Designing a nanobody against a TfoX N-terminal domain-containing protein

A proline on a short loop between two strands marks the site on this target, a TfoX N-terminal domain-containing protein from Pseudomonadota. Beside it runs a helical surface that mixes leucines with charged residues. However plausible they seem, the structures and binding effects described here are computed, not measured.

Target sequence: MAHADEEALKRLLPLLRQLRDIKGLREMKPGIFYLKGSAFIHFHDENGALIADLKKAGGSGFDRYPVDQPPGQRKLVDDAKRRVAKLDED

Starting nanobody: QVQLVESGGGLVQPGGSLRLSCAASGFTIGDHFMTWVRQAPGKGPEWIATIYTDGYTTYADSTKGRFTISRDNAKNTLYLQMTSLKPEDTALYYCARFYSSSFDSDNYDYRGPGTQVTVSS

The predicted pose of the binder on its target:
Amino acid sequence: MAHADEEALKRLLPLLRQLRDIKGLREMKPGIFYLKGSAFIHFHDENGALIADLKKAGGSGFDRYPVDQPPGQRKLVDDAKRRVAKLDED
Amino acid sequence: QVQLVESGGGLVQPGGSLRLSCAASGFTIGDHFMTWVRQAPGKGPEWIATIYTDGYTTYADSTKGRFTISRDNAKNTLYLQMTSLKPEDTALYYCARFYSSSFDSDNYDYRGPGTQVTVSS
């Protein structure tokens, strides 16, 4: 899997700052956020489009979020907050 | 052209302290995510800490609370302040310029040769 490189992550710094404010998440590697020891959010570049993968609340796998523009970034942050809260109910 | 040179390693007793330095040339250190990595004999590389371009820092659990990454942009130098050293901290420590990461490894486009830290009584 091709993760976003440093230049892409620099463009995403404002988004990364918002994700760092979500309690329970730890950015242990640049652009990779963990929850309870498992990868929860990571980013990759698909032909110039920046995509975030957010771990599904149920089942396995990730949901994909285009994050080049503010509406997609806001949706990722909102959904991440909801999923962190849901996983903490276990 | 791009060069990273570590210094400050040595032999210390358990509980001791060291400050490692990483002098960078050929690029501006503050424009990149910079990382310390260590490698003990017979083991794979272990990420220690990263400082981001915006100044945010993050640390491996094994060193949390004992090590501090910092930089001095005027001297183009990265630092690792180590305290409360333990025998398990014995390793070759090197700085690296981040390029990308994956779940099971990070990619660095440049790294230094490293400086040896040995913690022994």

Residues are numbered sequentially along each chain, not by an antibody scheme. At the start, binder F33 and F98 rest against the target's proline, P30, and its helix residues E6 and L9. Each step mutates the reference, the best nanobody so far.

Step 1 changes F to S at position 33 in CDR1 and F to V at position 98 in CDR3. Predicted binding is greatly reduced, and no reliable pose emerges. Shrinking both rings probably leaves the surface around target L9 and P30 poorly covered.

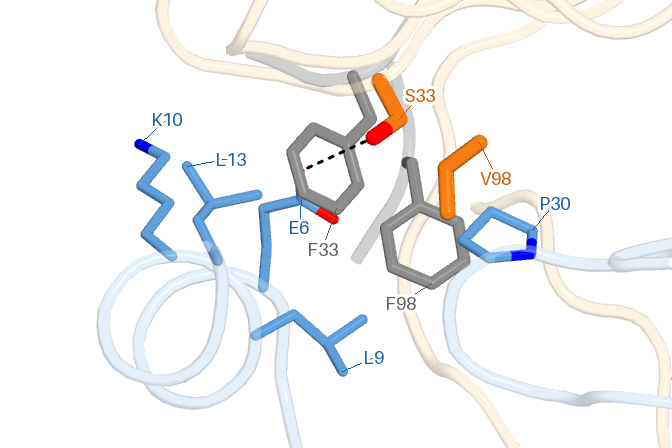
F to S at 33 and F to V at 98, with old side chains gray, new ones orange, and target E6, L9, K10 and P30 blue. In every panel, a dashed line is a polar contact in that particular model; the text follows the consensus of the predictions, so the two can differ.

Step 2 combines Y to W at position 59, F to L at position 98 and S to T at position 102, and is predicted to impair binding severely. Binder Y59 only grazed the target, F98 packed against it, and S102 made a backbone hydrogen bond to target K29. Without a credible new pose, the cause stays open.

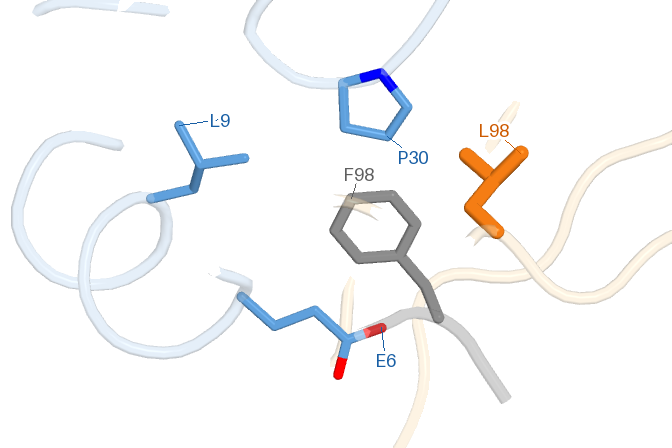
F to L at 98, beside target E6, L9 and P30.

Step 3 makes Y to R at position 52, Y to H at position 99 and S to R at position 101. It is predicted to destabilize the complex greatly, leaving no dependable pose. Binder Y52 and S101 hydrogen-bonded to target E27 and P30 respectively, and two long, positive arginines may fit badly so near target K29.

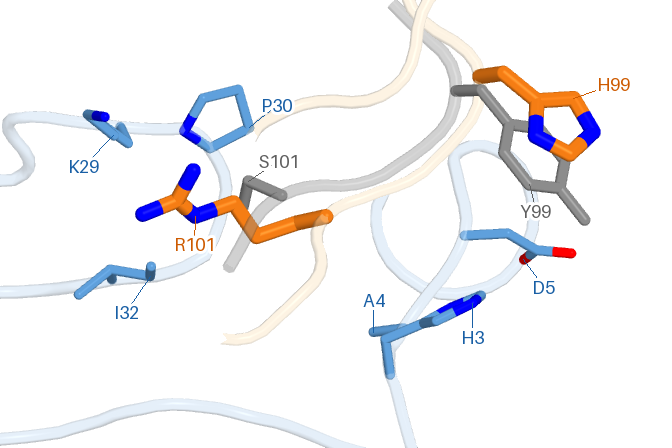
S to R at 101 and Y to H at 99, with target D5, K29 and P30.

In step 4, Y to D at position 56 and D to M at position 106 reduce predicted binding. Packing on target R20 and a salt bridge to target K29 disappear, and the nanobody shifts so that its M106 meets target P66. The lost contacts may have helped orient it.

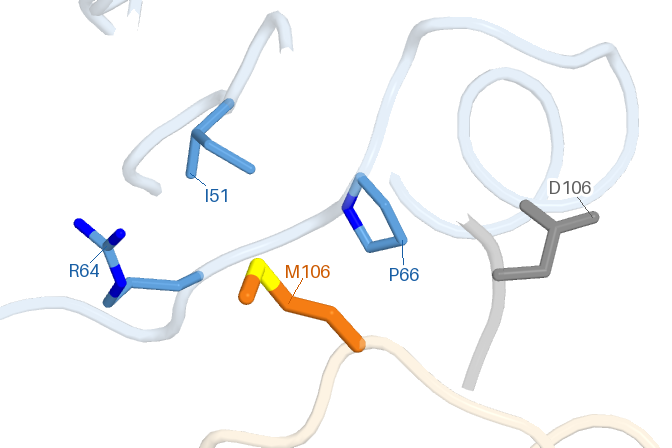
D to M at 106, with the old binder laid onto the new pose near target I51, R64 and P66.

Step 5, Y to N at position 52 with Y to K at position 99, is predicted to impair binding. The short asparagine loses the tyrosine's hydrogen bond to target E27 and its packing on P30. Binder K99 keeps the backbone bond to target E6 but no longer lies against D5.

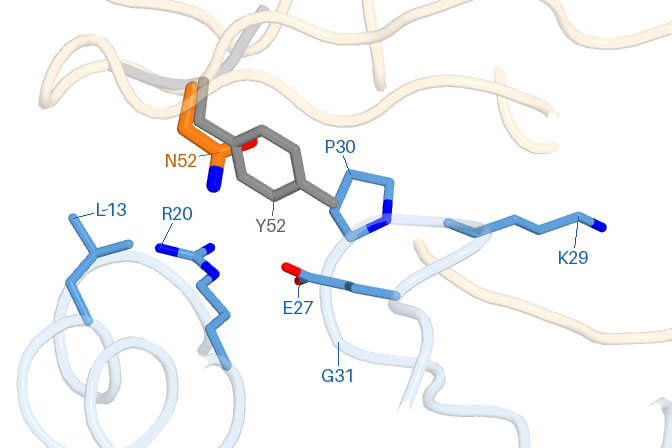
Y to N at 52, among target L13, R20, E27 and P30.

Step 6 brings H to N at position 32, F to S at position 98 and D to F at position 106. Predicted binding falls steeply, and the nanobody cannot be placed with confidence. The old side chains held target E6, L9, P30 and K29, so several supports probably fail together.

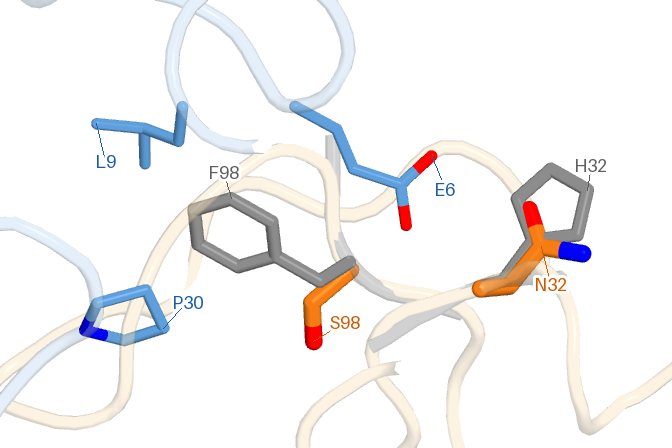
F to S at 98 and H to N at 32, laid onto the earlier pose beside target E6, L9 and P30.

Step 7 pairs T to N at position 58 with F to I at position 103, and predicted binding is improved. Both keep their contacts: binder N58 bonds to the backbone of target E27, and binder I103 sits against target I32, A39 and H42. Elsewhere, binder S102 gains target H3 while binder D54 loses its salt bridge to target R20. These shifts do not clearly explain the gain. Both mutations enter the reference.

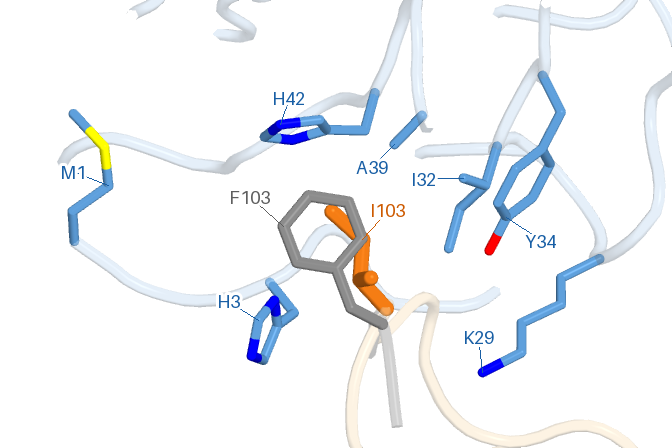
F to I at 103, with target K29, I32, A39 and H42.

Step 8 alters CDR3 with S to V at position 101, S to G at position 105 and D to I at position 106. It is predicted to stabilize the complex. Binder V101 gives up hydrogen bonds to target H3 and P30, keeps its backbone bond to A4, and packs against K29 and I32. Binder D106 had no steady contact in the reference, whereas I106 covers target K29 and P30. Nonpolar side chains plausibly suit the proline ring and the lysine's hydrocarbon stem. Binder position 105 stays peripheral, and all three mutations are carried forward.

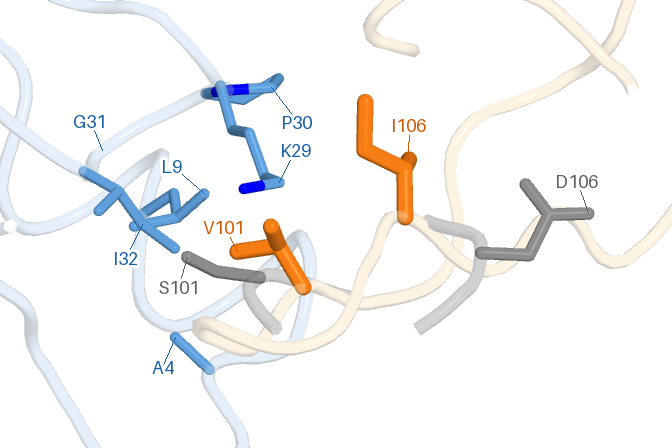
S to V at 101 and D to I at 106, near target A4, K29, P30 and I32.

Step 9 makes F to L at position 98, Y to R at position 99 and N to Y at position 107, and is predicted to improve binding. Binder Y107 lies against target H3, which the asparagine only brushed. Binder L98 packs only on target E6, and binder R99 preserves the backbone bond there. In CDR2, binder T50, Y52 and T53 gain target P30, L13 and K10, suggesting a slight reseating. Leucine at 98, also part of step 2, is thus tolerated in this setting. This variant becomes the reference.

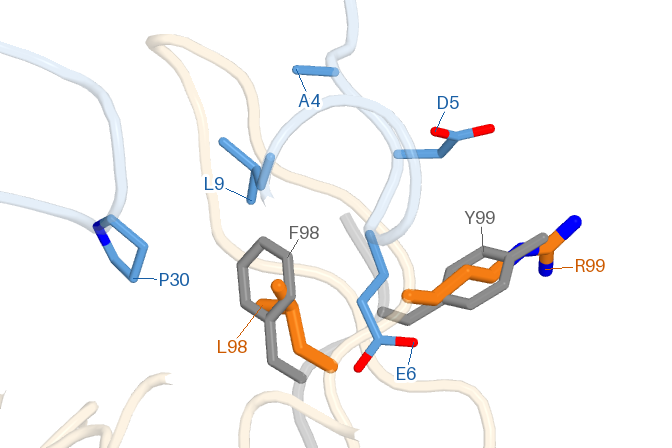
F to L at 98 and Y to R at 99, with target D5, E6, L9 and P30.

With D to T at position 31, Y to E at position 56 and Y to P at position 107, step 10 sharply reduces predicted binding. Contacts with target K10, R20 and H3 give way to another pose, where binder E56 pairs with target R74 and binder P107 meets target P66. Losing two packed tyrosines may unseat the nanobody.

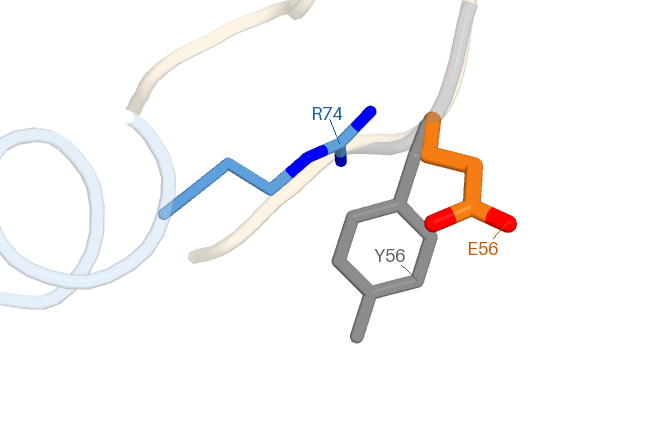
Y to E at 56, with the old binder laid onto the new pose by target R74.

Step 11 changes D to V at position 54, Y to Q at position 56 and D to M at position 104, and is predicted to destabilize the complex strongly. Binder V54 still touches target L13 but cannot form the salt bridge with R17. Binder Q56 hydrogen-bonds to target R20, and binder M104 stays on target M1. The new bond probably cannot replace a charge pair and a ring against these arginines.

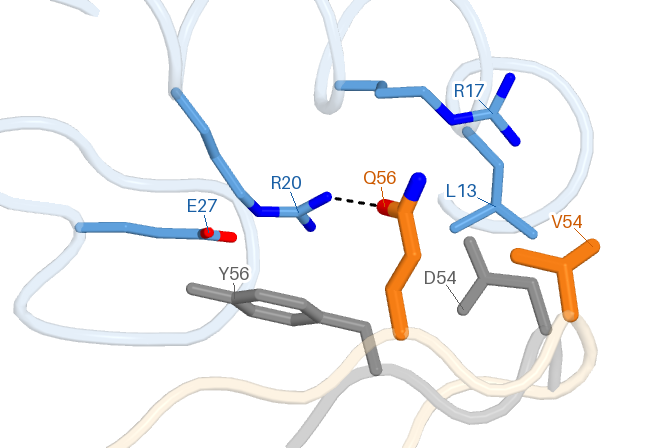
Y to Q at 56 and D to V at 54, facing target L13, R17 and R20.

In step 12, Y to G at position 56 and I to R at position 106 are predicted to impair binding greatly. The pose changes, and both positions lose their packing. Glycine offers target R20 no side chain, and the new arginine may be repelled by target K29.

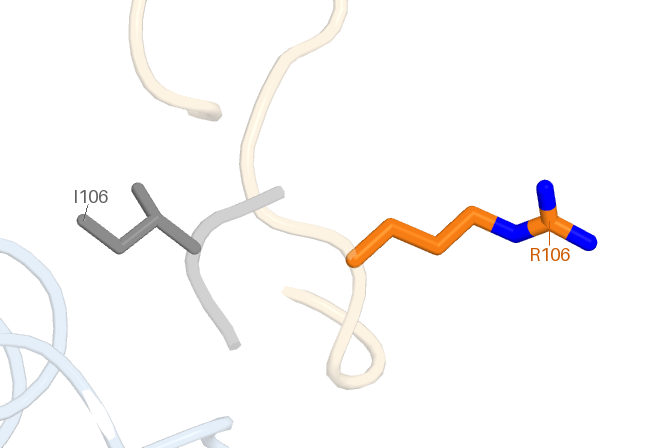
I to R at 106, with the old binder laid onto the new pose and no target residue near enough to draw.

Step 13 tries H to Q at position 32 and S to L at position 102. Predicted binding is much reduced. Binder Q32 loses the histidine's hold on target E6, and in a different pose binder L102 trades target H3 for R64 and P66. Either mutation could drive the move.

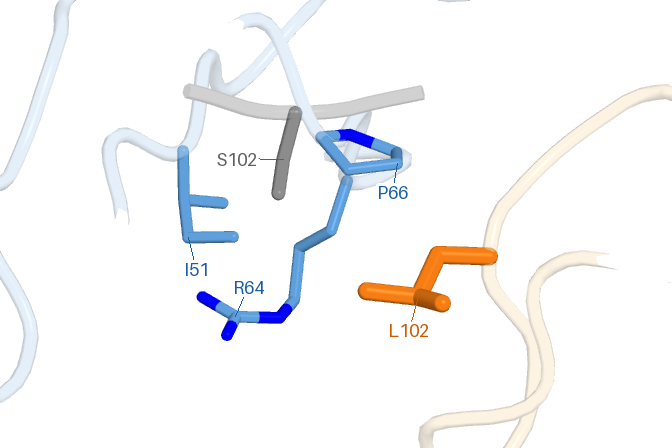
S to L at 102, with the old binder laid onto the new pose beside target I51, R64 and P66.

Step 14, F to W at position 33 and D to W at position 54, is predicted to destabilize the complex severely, and no convincing pose remains. Both old residues fit against the target's helical face, where tryptophans may be too bulky. The charge that paired with target R17 is also removed.

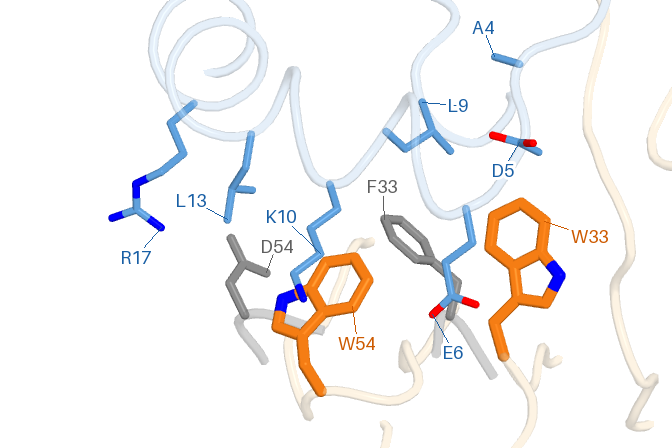
F to W at 33 and D to W at 54, along target E6, L9, K10, L13 and R17.

After V to I at position 101 and D to I at position 104 in step 15, predicted binding is essentially unchanged. Binder I101 adds contact with target K29, while binder I104 lets go of target M1 and some packing on E6 and P30 is lost elsewhere. Gains and losses may cancel, and the reference stands.

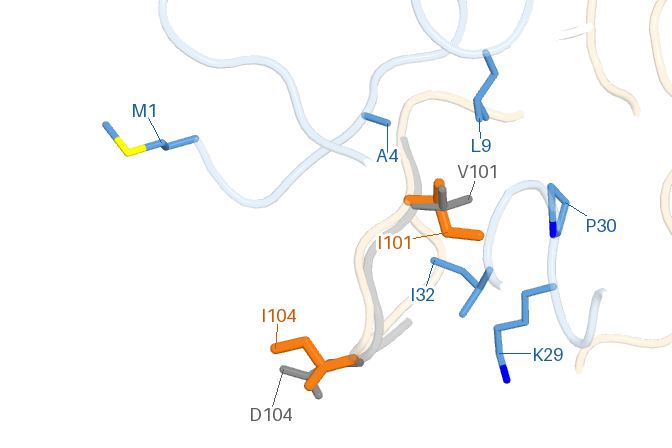
V to I at 101 and D to I at 104, with target M1, L9, K29 and P30.

Step 16 makes H to D at position 32 and I to W at position 106, greatly reducing predicted binding. Binder W106 still covers target K29 and P30, but binder D32 replaces a hydrogen bond to target E6 with a like charge. Repulsion is a likely contributor, even though binder R99 gains a salt bridge to that glutamate.

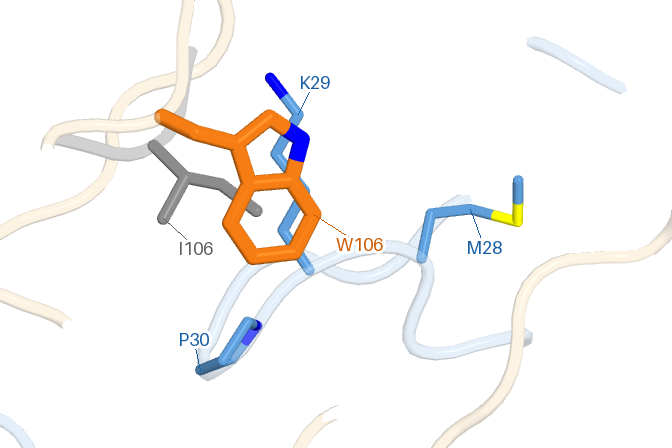
I to W at 106, beside target M28, K29 and P30.

Step 17 combines R to K at position 99 with I to Y at position 106, and is predicted to impair binding. Both keep their contacts, and binder Y106 adds a hydrogen bond to the backbone of target M28. However, binder F33, T50 and Y52 lose packing on target K10, P30 and L13, perhaps because the larger ring tilts the interface.

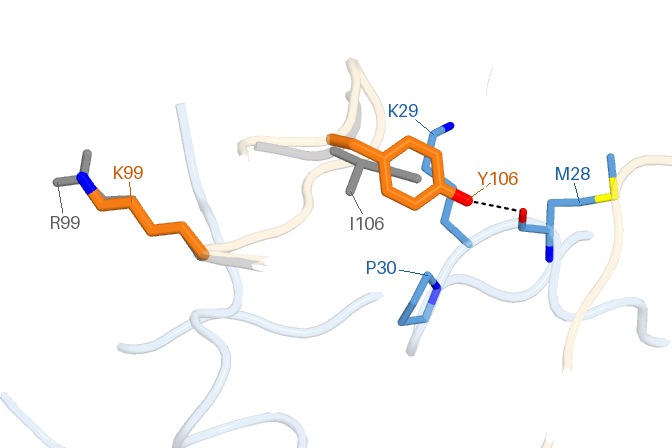
I to Y at 106 and R to K at 99, with target M28, K29 and P30.

The best design overall is the one from step 9, which also carries the mutations of steps 7 and 8. Its interface is modelled with confidence, and its predicted binding is greatly improved over the start.

Final nanobody: QVQLVESGGGLVQPGGSLRLSCAASGFTIGDHFMTWVRQAPGKGPEWIATIYTDGYTNYADSTKGRFTISRDNAKNTLYLQMTSLKPEDTALYYCARLRSVSIDGIYYDYRGPGTQVTVSS

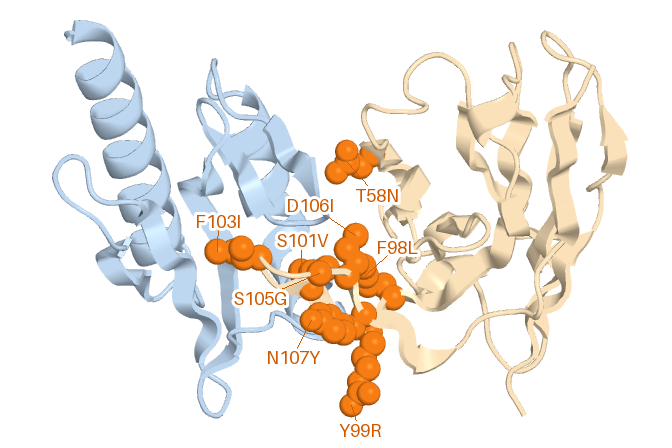
The final complex, with the target pale blue, the binder pale orange and side chains that differ from the start as orange spheres.

The predictions favor a binder that grips the target's helical face and proline loop together. On the helical side, they favor binder H32 as a hydrogen-bond partner for target E6, binder F33 as a ring over target L9 and K10, and an acidic D54 and aromatic Y56 facing target R17 and R20. Binder Y52 and N58 hold target E27. In CDR3, branched nonpolar side chains suit positions 101, 103 and 106, around target K29, P30 and the nearby strands. Binder S102 and Y107 meet target H3, while position 99 binds mainly through its backbone.

Because mutations always come in groups here, these single-position preferences are inferences. The predictions argue against an acid at binder position 32, arginine or large rings at 106, serine or tryptophan at 33, and giving up the acid at 54 or the tyrosines at 52 and 56.